# Fitting a nanobody to a RelE/StbE toxin

An arginine on a loop of the target offers a binder both a positive charge to pair with and a long hydrocarbon stem to lean against. Around it lie more arginines and lysines, along with a hydrophobic patch. The target is a type II toxin-antitoxin mRNA interferase toxin of the RelE/StbE family, from a Patescibacteria bacterium.

Target sequence: MRKIIVTQRFEKDFKKLQEIIKNKTEVVVQLLKKDSRTKAVDLKKLKGFKKFWRVKVDRNYRLIYTITPDAIELRRIKHRQGIYKSSF

Starting nanobody: QVKLQESGGGLVQPGESLTLSCAVSVRFSGILEMGWYRQAPGKQREMVASIDDDGDTEYLDSVKGRFTVSRDNTKNTVKLQMNSLKPEDTAIYYCNAFLFPDDDTDDYWGQGTQVTVSS

Backbone model:
């Protein structure tokens, strides 16, 4: 199984989430760790990015991560409408 | 470097239509969300319409049924078709894209285009 690496930016994003979104995110991360191509989640390689992927945590939240043979690196967890939603 | 280029603003009469367009200049980025925001004088910027990488849209309630957002992923462009324009739609309209061109970046904004609907 790949190891999970978290970025400083992901930690900041994650702290701000409601508890239910934190729990859903953790479930999704464990599924990706077990099988990085699992069909249990709506995952997609980002167009134009070599290693970037996004997975839907729910209707409105997106987890951004990268994959290497050894690791899954968690980059961001954000509302799909991003910073402007947070600023209002 | 990422640049957003907007076009299509202008002065119109009530009931007329405009199409706004925005192109995103990227070297190796994916675009997770593209959208349109507006700001009228003395008001806060508000989301008008947005569209994710799967084509799922969101709209401000007051524009539902009149405005349509669409994106062309082959050209990295987003368009806003604005029908049945009202004086209340007068604002500066901003293109926004949420993407990761350099690993750790957020939203990018255009310079804005003025839409004026005469009263």
């Amino acid at each position: 199984m790949r190891k999970i690496i978290v970025t400083q930016r992901f930690e900041k994003d994650f702290k701000k989430l409601q508890e239910i979104i934190k729990n859903k995110t953790e479930v999704v991360v464990q599924l990706l760790k077990k099988d990085s191509r699992t069909k249990a989640v709506d995952l997609k390689k980002l167009k134009g990015f070599k290693k970037f992927w996004r997975v839907k945590v729910d209707r409105n939240y997106r987890l951004i991560y990268t994959i290497t043979p050894d690791a899954i690196e968690l980059r961001r967890i954000k509302h799909r409408q991003g910073i402007y939603k947070s600023s209002f | 470097q990422v640049k957003l280029q907007e076009s299509g603003g202008g002065l119109v009469q009530p009931g007329e239509s405009l199409t706004l367009s925005c192109a995103v200049s990227v070297r190796f980025s994916g675009i997770l969300e593209m959208g349109w925001y507006r700001q009228a004088p003395g008001k806060q910027r508000e989301m008008v319409a947005s569209i994710d990488d799967d084509g799922d849209t969101e709209y401000l309630d007051s524009v539902k049924g009149r405005f349509t957002v669409s994106r062309d992923n082959t050209k990295n462009t987003v368009k806003l078709q604005m029908n049945s324009l009202k004086p209340e739609d007068t604002a500066i309209y901003y293109c926004n894209a949420f993407l990761f061109p350099d690993d750790d970046t957020d939203d990018y904004w255009g310079q804005g285009t003025q839409v004026t609907v005469s009263s």

Residues are numbered sequentially along each chain, not by an antibody scheme. All structures and binding effects here are computed, and only experiments could confirm them. Each mutant is made from, and compared with, the best design so far, called the reference. Mutations are always in the binder.

## 1. G30F + E58I

With G30F + E58I in place, the binder is predicted to roughly match the reference, which stays. The nanobody docks differently. In CDR1, Gly30 only grazes the target's Lys47 and Phe49, whereas Phe30 rests on its Ile83. In CDR2, position 58 trades a salt bridge with target Arg59 for packing against target Arg9. The changed pose makes either mutation hard to judge.

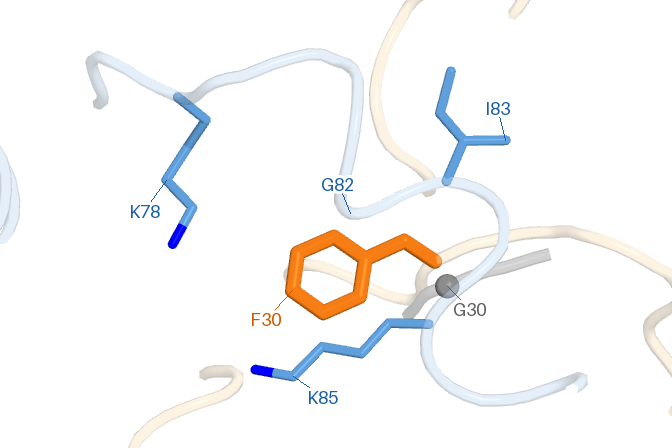
G30F near target Lys78, Ile83 and Lys85, with the old binder laid onto the new pose (old side chain gray, new orange, target residues blue). Dashes in these pictures mark polar contacts in a single prediction; the text follows the consensus of the predictions, so the two can differ.

## 2. I51L + D53N

The computed verdict on I51L + D53N is sharply reduced binding. No reliable pose emerges. In CDR2, Ile51 only brushes the target's Arg80, but Asp53 forms salt bridges with its Lys44 and Arg54. Asparagine keeps the shape without the charge, a plausible cause, though I51L may contribute.

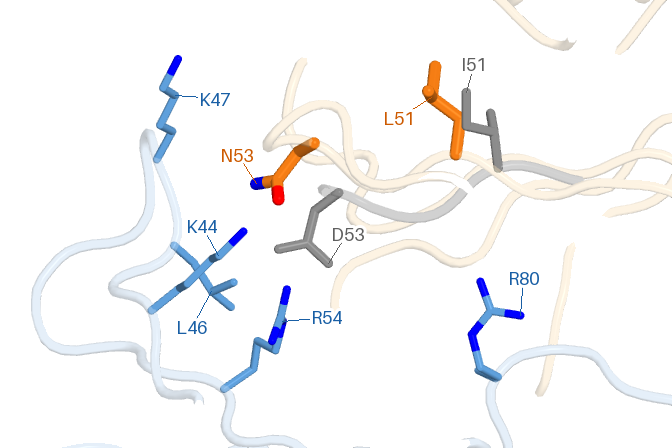
I51L + D53N near target Lys44, Arg54 and Arg80.

## 3. S50R + D52E

Predicted annotation for S50R + D52E: strongly affinity-reducing. The binding mode becomes uncertain. Ser50, which skims the target's Gln81, becomes a bulky cation facing a positive surface. Asp52, which pairs with target Arg62 and lies against Arg80, grows by one carbon. Either change could upset CDR2.

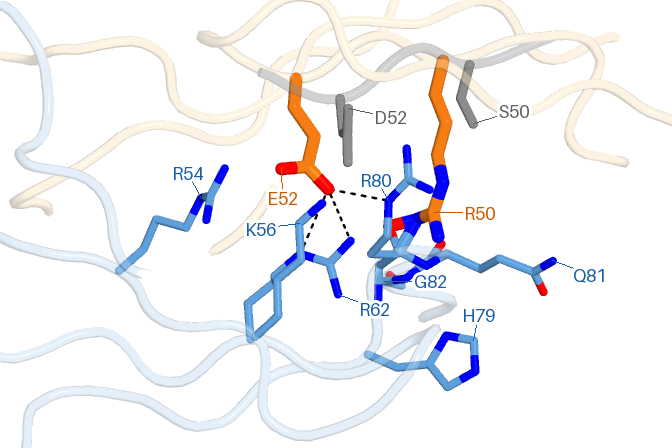
S50R + D52E near target Arg62, Arg80 and Gln81.

## 4. D53N + F100V

The D53N + F100V mutant looks like a far worse binder than the reference in the model. Again the pose is unresolved. Besides neutralizing Asp53, it shrinks CDR3's Phe100, which covers the target's Phe52 and Ile64. The recurrence of D53N casts suspicion on the lost charge without isolating it.

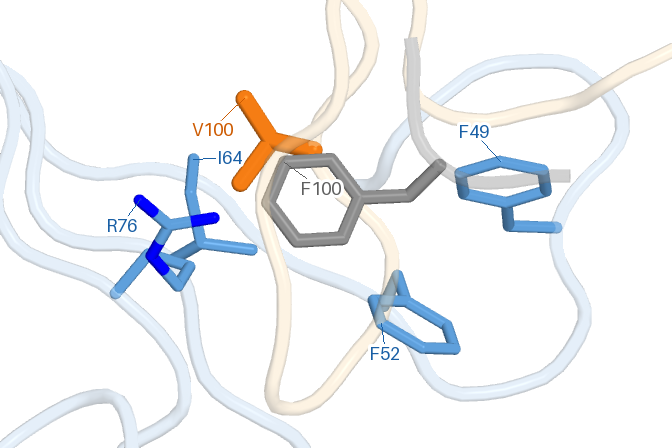
F100V, laid onto the earlier pose, near target Phe49, Phe52 and Ile64.

## 5. L32Y + D56N

The predicted outcome for L32Y + D56N, against the reference, is a large loss. No trustworthy complex is found. Leu32 in CDR1 nestles among the target's Leu46, Arg54 and Ile64, where tyrosine may be too large. Asp56 in CDR2 has a backbone hydrogen bond to target Arg80 and a salt bridge to target Lys56, and asparagine cannot supply the latter.

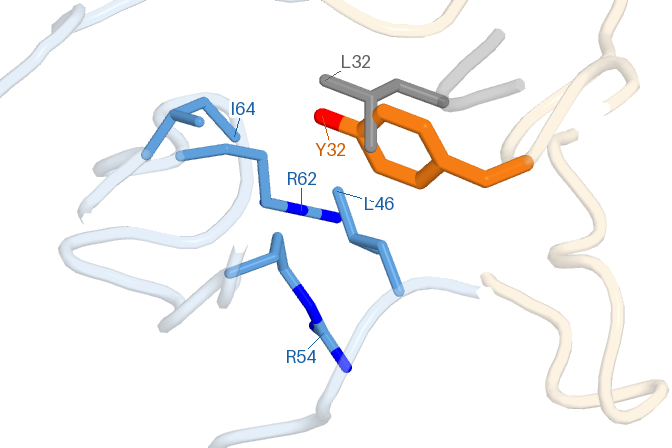
L32Y near target Leu46, Arg54 and Ile64.

## 6. D52E + P101H

With D52E + P101H in place, the binder is expected to fall far short of the reference. Its placement is again uncertain. Pro101 in CDR3 hardly reaches the target's Phe49, although replacing proline can reshape a loop. Since glutamate keeps the charge, this second setback with D52E suggests that length matters beside target Arg62.

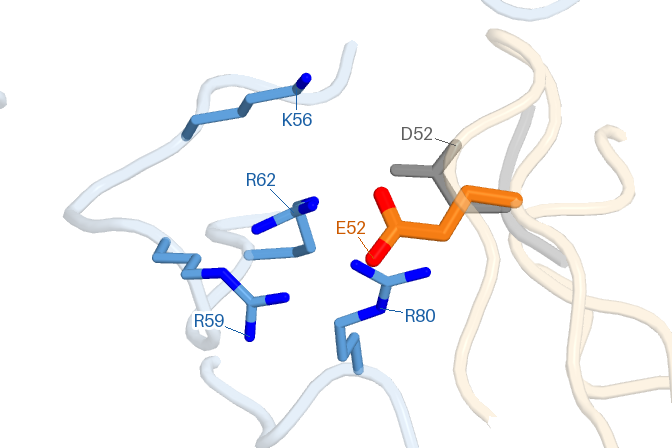
D52E, laid onto the earlier pose, near target Lys56, Arg62 and Arg80.

## 7. G30F + F100L

The computed verdict on G30F + F100L is improved binding, and this mutant becomes the reference. Phe30 now settles against the target's Leu46, which glycine did not reach. Leu100 keeps contact with target Ile64 and exchanges Phe52 for Phe49. Framework Tyr37 also gains a hydrogen bond to the backbone of target Gly82. Together the mutations probably cover the hydrophobic patch better.

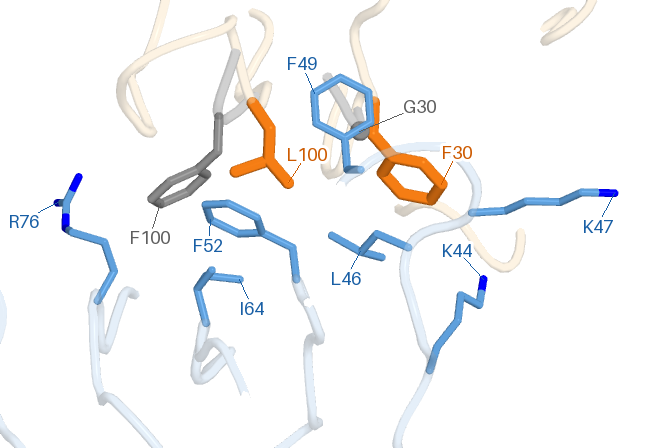
G30F + F100L near target Leu46, Phe49, Phe52 and Ile64.

## 8. E33D + E58I

Predicted annotation for E33D + E58I: strongly affinity-reducing. Glu33 in CDR1 lies along the target's Arg80 and pairs with its charge, while the shorter Asp33 holds no lasting contact. Ile58 rests against target Arg80 and Gln81 but gives up salt bridges to Arg59 and Arg80. E58I was tolerated in mutant 1, albeit in another pose, so the lost reach at 33 is the likelier cause.

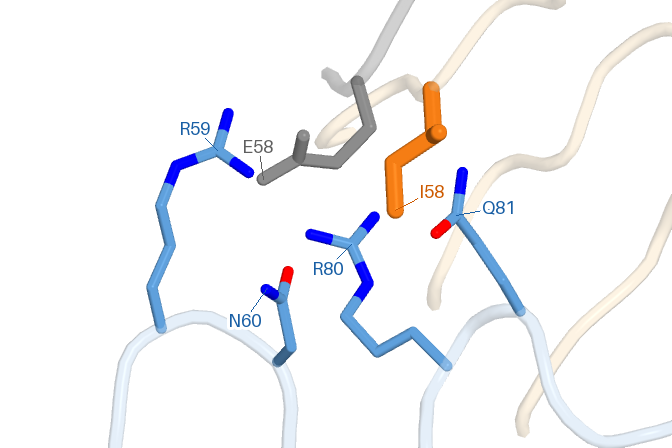
E58I near target Arg59, Arg80 and Gln81.

## 9. P101L + D102Q

The P101L + D102Q mutant looks like a better binder in the model and takes over as the reference. Direct contacts explain little: Leu101, like proline, just brushes the target's Phe49, and Gln102 grazes its Phe49 and Phe52 where aspartate had no stable partner. Elsewhere, binder Asp103 gains a backbone hydrogen bond to target Arg75, and binder Asp52 a salt bridge to Arg80. CDR3 may be settling more comfortably.

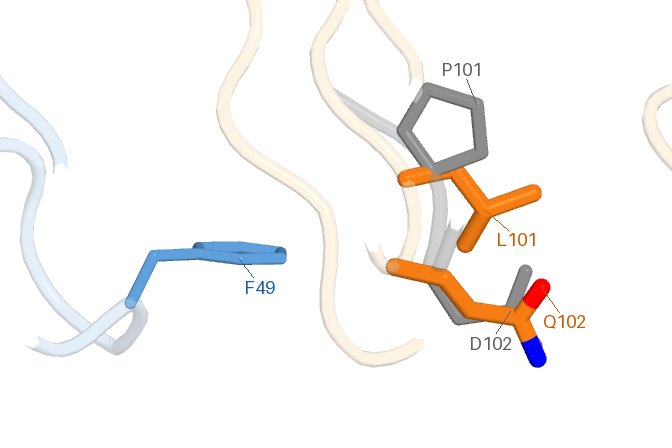
P101L + D102Q near target Phe49.

## 10. S50T + D56N

The predicted outcome for S50T + D56N is a large loss. Thr50 skims the target's Arg80 and Gln81 just as serine does. Asn56 keeps the backbone hydrogen bond to Arg80 but loses the salt bridge to target Lys56. As in mutant 5, the missing charge is a reasonable suspect.

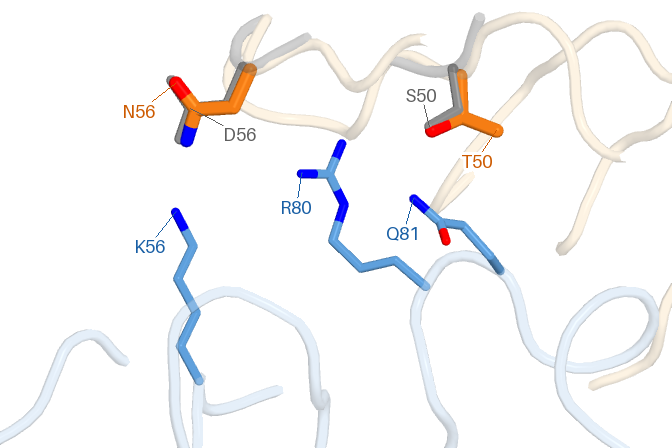
S50T + D56N near target Lys56, Arg80 and Gln81.

## 11. F30S + E33L

With F30S + E33L in place, the binder is predicted to trail the reference badly. Phe30 by now spans the target's Leu46, Lys47 and Phe49, of which serine keeps only Phe49. Leu33 still lies against target Arg80 but cannot pair with its charge, and binder Asp52 loses hold of that arginine too. Both reduced packing and lost charge pairing could contribute.

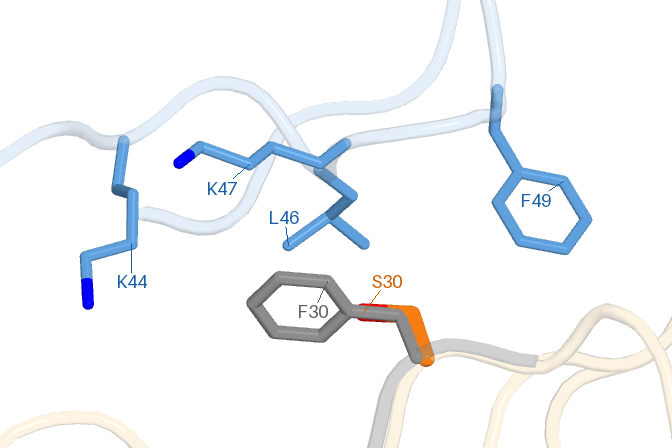
F30S near target Leu46, Lys47 and Phe49.

## 12. F30L + D103Y

The computed verdict on F30L + D103Y is reduced binding. Leu30 retains the target's Leu46 and Phe49 but misses Lys47. Tyr103 loses the backbone hydrogen bond to target Arg75 and finds no replacement. Leucine may be an incomplete substitute for the ring, but the two effects cannot be separated.

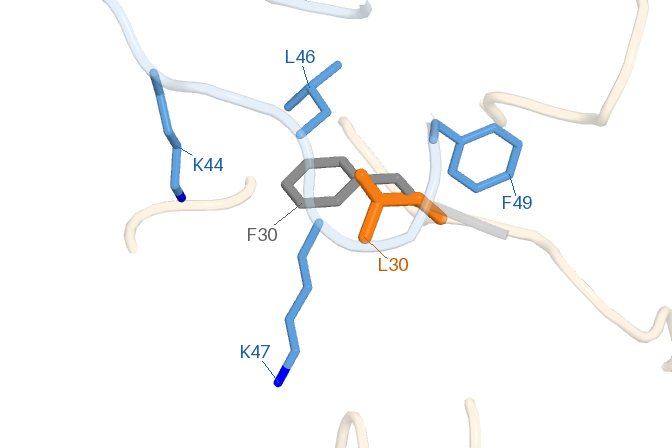
F30L near target Leu46, Lys47 and Phe49.

## 13. F28L + D103N

Predicted annotation for F28L + D103N: roughly affinity-neutral, so the reference stands. Position 28 in CDR1 only brushes the target's Phe49 with either side chain. Asn103 preserves the backbone hydrogen bond to target Arg75, suggesting that this bond matters more here than the charge.

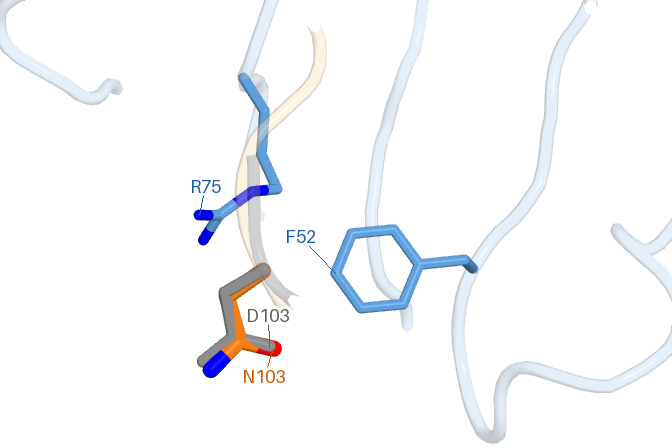
D103N near target Phe52 and Arg75.

## 14. L101D + D106K

The L101D + D106K mutant looks like a worse binder than the reference in the model. Position 101 stays at the fringe of the target's Phe49. In CDR3, Asp106 pairs with target Arg9, whereas Lys106 has no lasting partner. Reversing a charge beside an arginine is the more obvious liability.

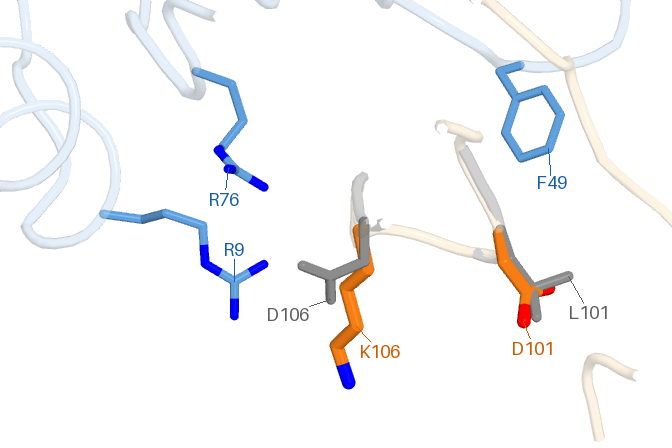
L101D + D106K near target Arg9, Phe49 and Arg76.

## 15. E58I + D104N

The predicted outcome for E58I + D104N is a gain, making it the new reference. Ile58 leans on the target's Arg80 in place of glutamate's salt bridges to Arg59 and Arg80. Binder Asp56 leaves target Lys56 and takes over both arginines, which may compensate. Neither Asp104 nor Asn104 holds a stable contact. With E58I now seen in neutral, losing and winning pairs, its value appears to depend on context.

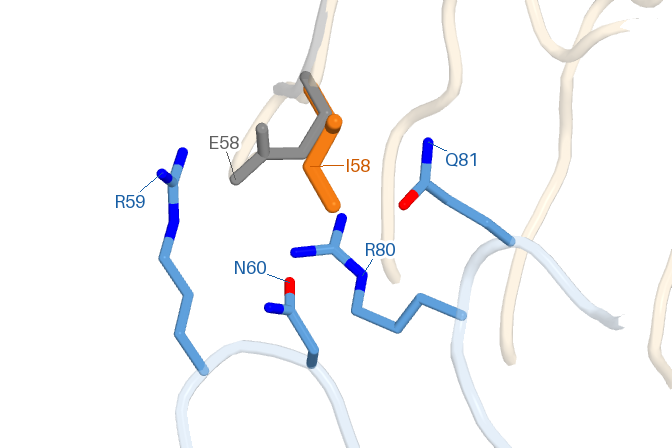
E58I near target Arg59, Arg80 and Gln81.

## 16. F30V + L32F

With F30V + L32F in place, the binder is expected to underperform the reference by a wide margin. Val30 loses the target's Lys47. Phe32 keeps leucine's partners and also reaches target Arg62 and Lys78, but binder Asp52 loses its salt bridge to Arg62. A ring at 32 may crowd its neighbors, so more contact need not mean a better fit.

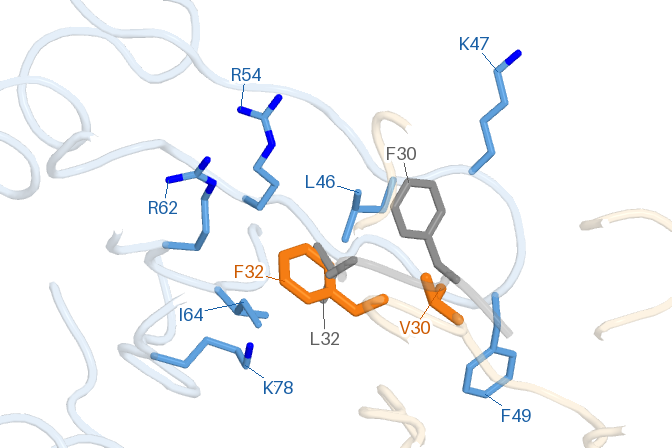
F30V + L32F near target Leu46, Lys47, Arg62 and Lys78.

## 17. S50T + L100G

The computed verdict on S50T + L100G is reduced binding. Thr50, like serine, only grazes the target's Arg80. Leu100 by now touches target Leu46, Phe49 and Phe52, and glycine gives up all of them. Binder Phe30 shifts from Phe49 to Phe52, apparently without making up for the missing side chain.

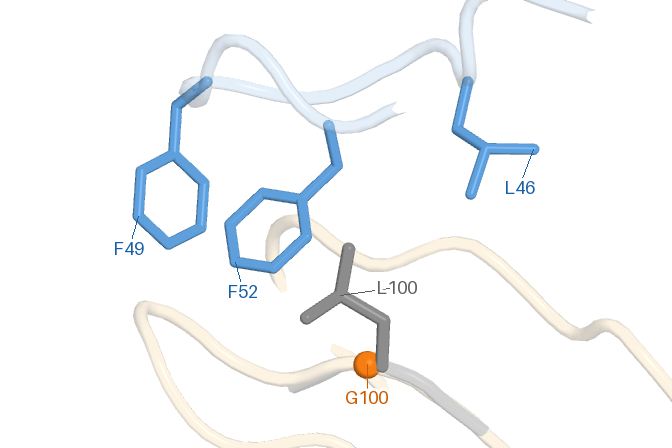
L100G near target Leu46, Phe49 and Phe52.

## 18. I58D + T105L

Predicted annotation for I58D + T105L: about affinity-neutral, leaving the reference unchanged. Asp58 exchanges packing against the target's Arg80 for a salt bridge to Arg59, while binder Asp56 returns from those arginines to target Lys56. In CDR3, Leu105 keeps threonine's backbone hydrogen bond to target Arg76 and adds packing against Ile64 and Arg76. Gains and losses may cancel.

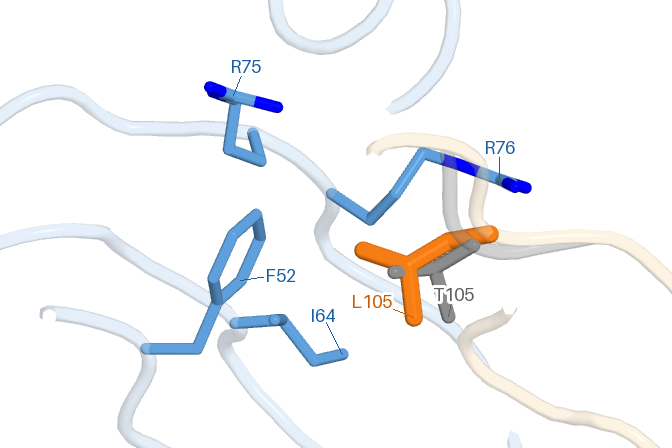
T105L near target Ile64 and Arg76.

## 19. L32M + D52L

The L32M + D52L mutant looks like a far worse binder than the reference in the model. Met32 keeps the target's Ile64 but loses Leu46 and Arg54. Leu52 still touches target Arg80 but cannot pair with Arg62, and binder Asp53 loses its salt bridge to target Arg54. The disturbance seems to spread through CDR2.

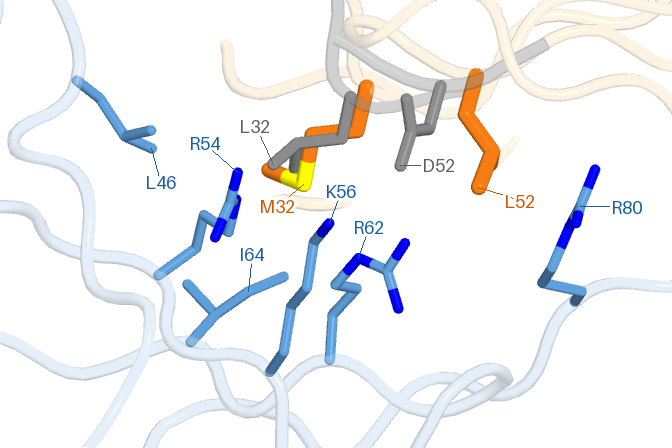
L32M + D52L near target Arg54, Arg62, Ile64 and Arg80.

## What this target wants

The best design is mutant 15, which carries G30F + E58I + F100L + P101L + D102Q + D104N and is predicted to bind far better than the start, with a confidently modelled interface.

Final sequence: QVKLQESGGGLVQPGESLTLSCAVSVRFSFILEMGWYRQAPGKQREMVASIDDDGDTIYLDSVKGRFTVSRDNTKNTVKLQMNSLKPEDTAIYYCNAFLLLQDNTDDYWGQGTQVTVSS

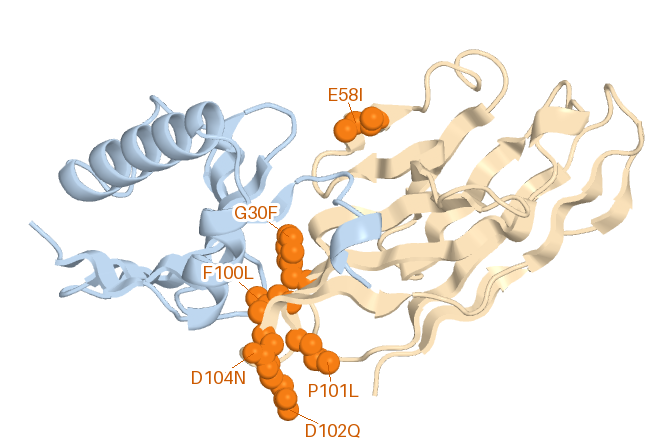
The whole final complex, with the target pale blue, the binder pale orange and side chains that differ from the start as orange spheres.

The predictions favor acidic side chains of the right length against the target's positive charges. The binder's Glu33 meets target Arg80, Asp52 meets Arg62, Asp53 and Asp54 meet Lys44 and Arg54, Asp56 meets Arg59 and Arg80, and Asp106 meets Arg9 and Arg76. Asp54 was never varied and also sits near the like-charged target Asp42.

For the hydrophobic patch formed by the target's Leu46, Phe49, Phe52 and Ile64, they favor phenylalanine at binder position 30 and leucine at 32 and 100. They also favor a CDR3 that keeps its backbone hydrogen bonds to target Arg75 and Arg76. Extra negative charge is not always needed, since the best design is uncharged at 58, 102 and 104.

Because mutations came in pairs, the warnings are inferences. The predictions argue against neutralizing or resizing the binder's acids at 33 and 52, neutralizing 53 or 56, adding positive charge at 50 or 106, placing a ring at 32, and cutting 30 or 100 down to a small side chain.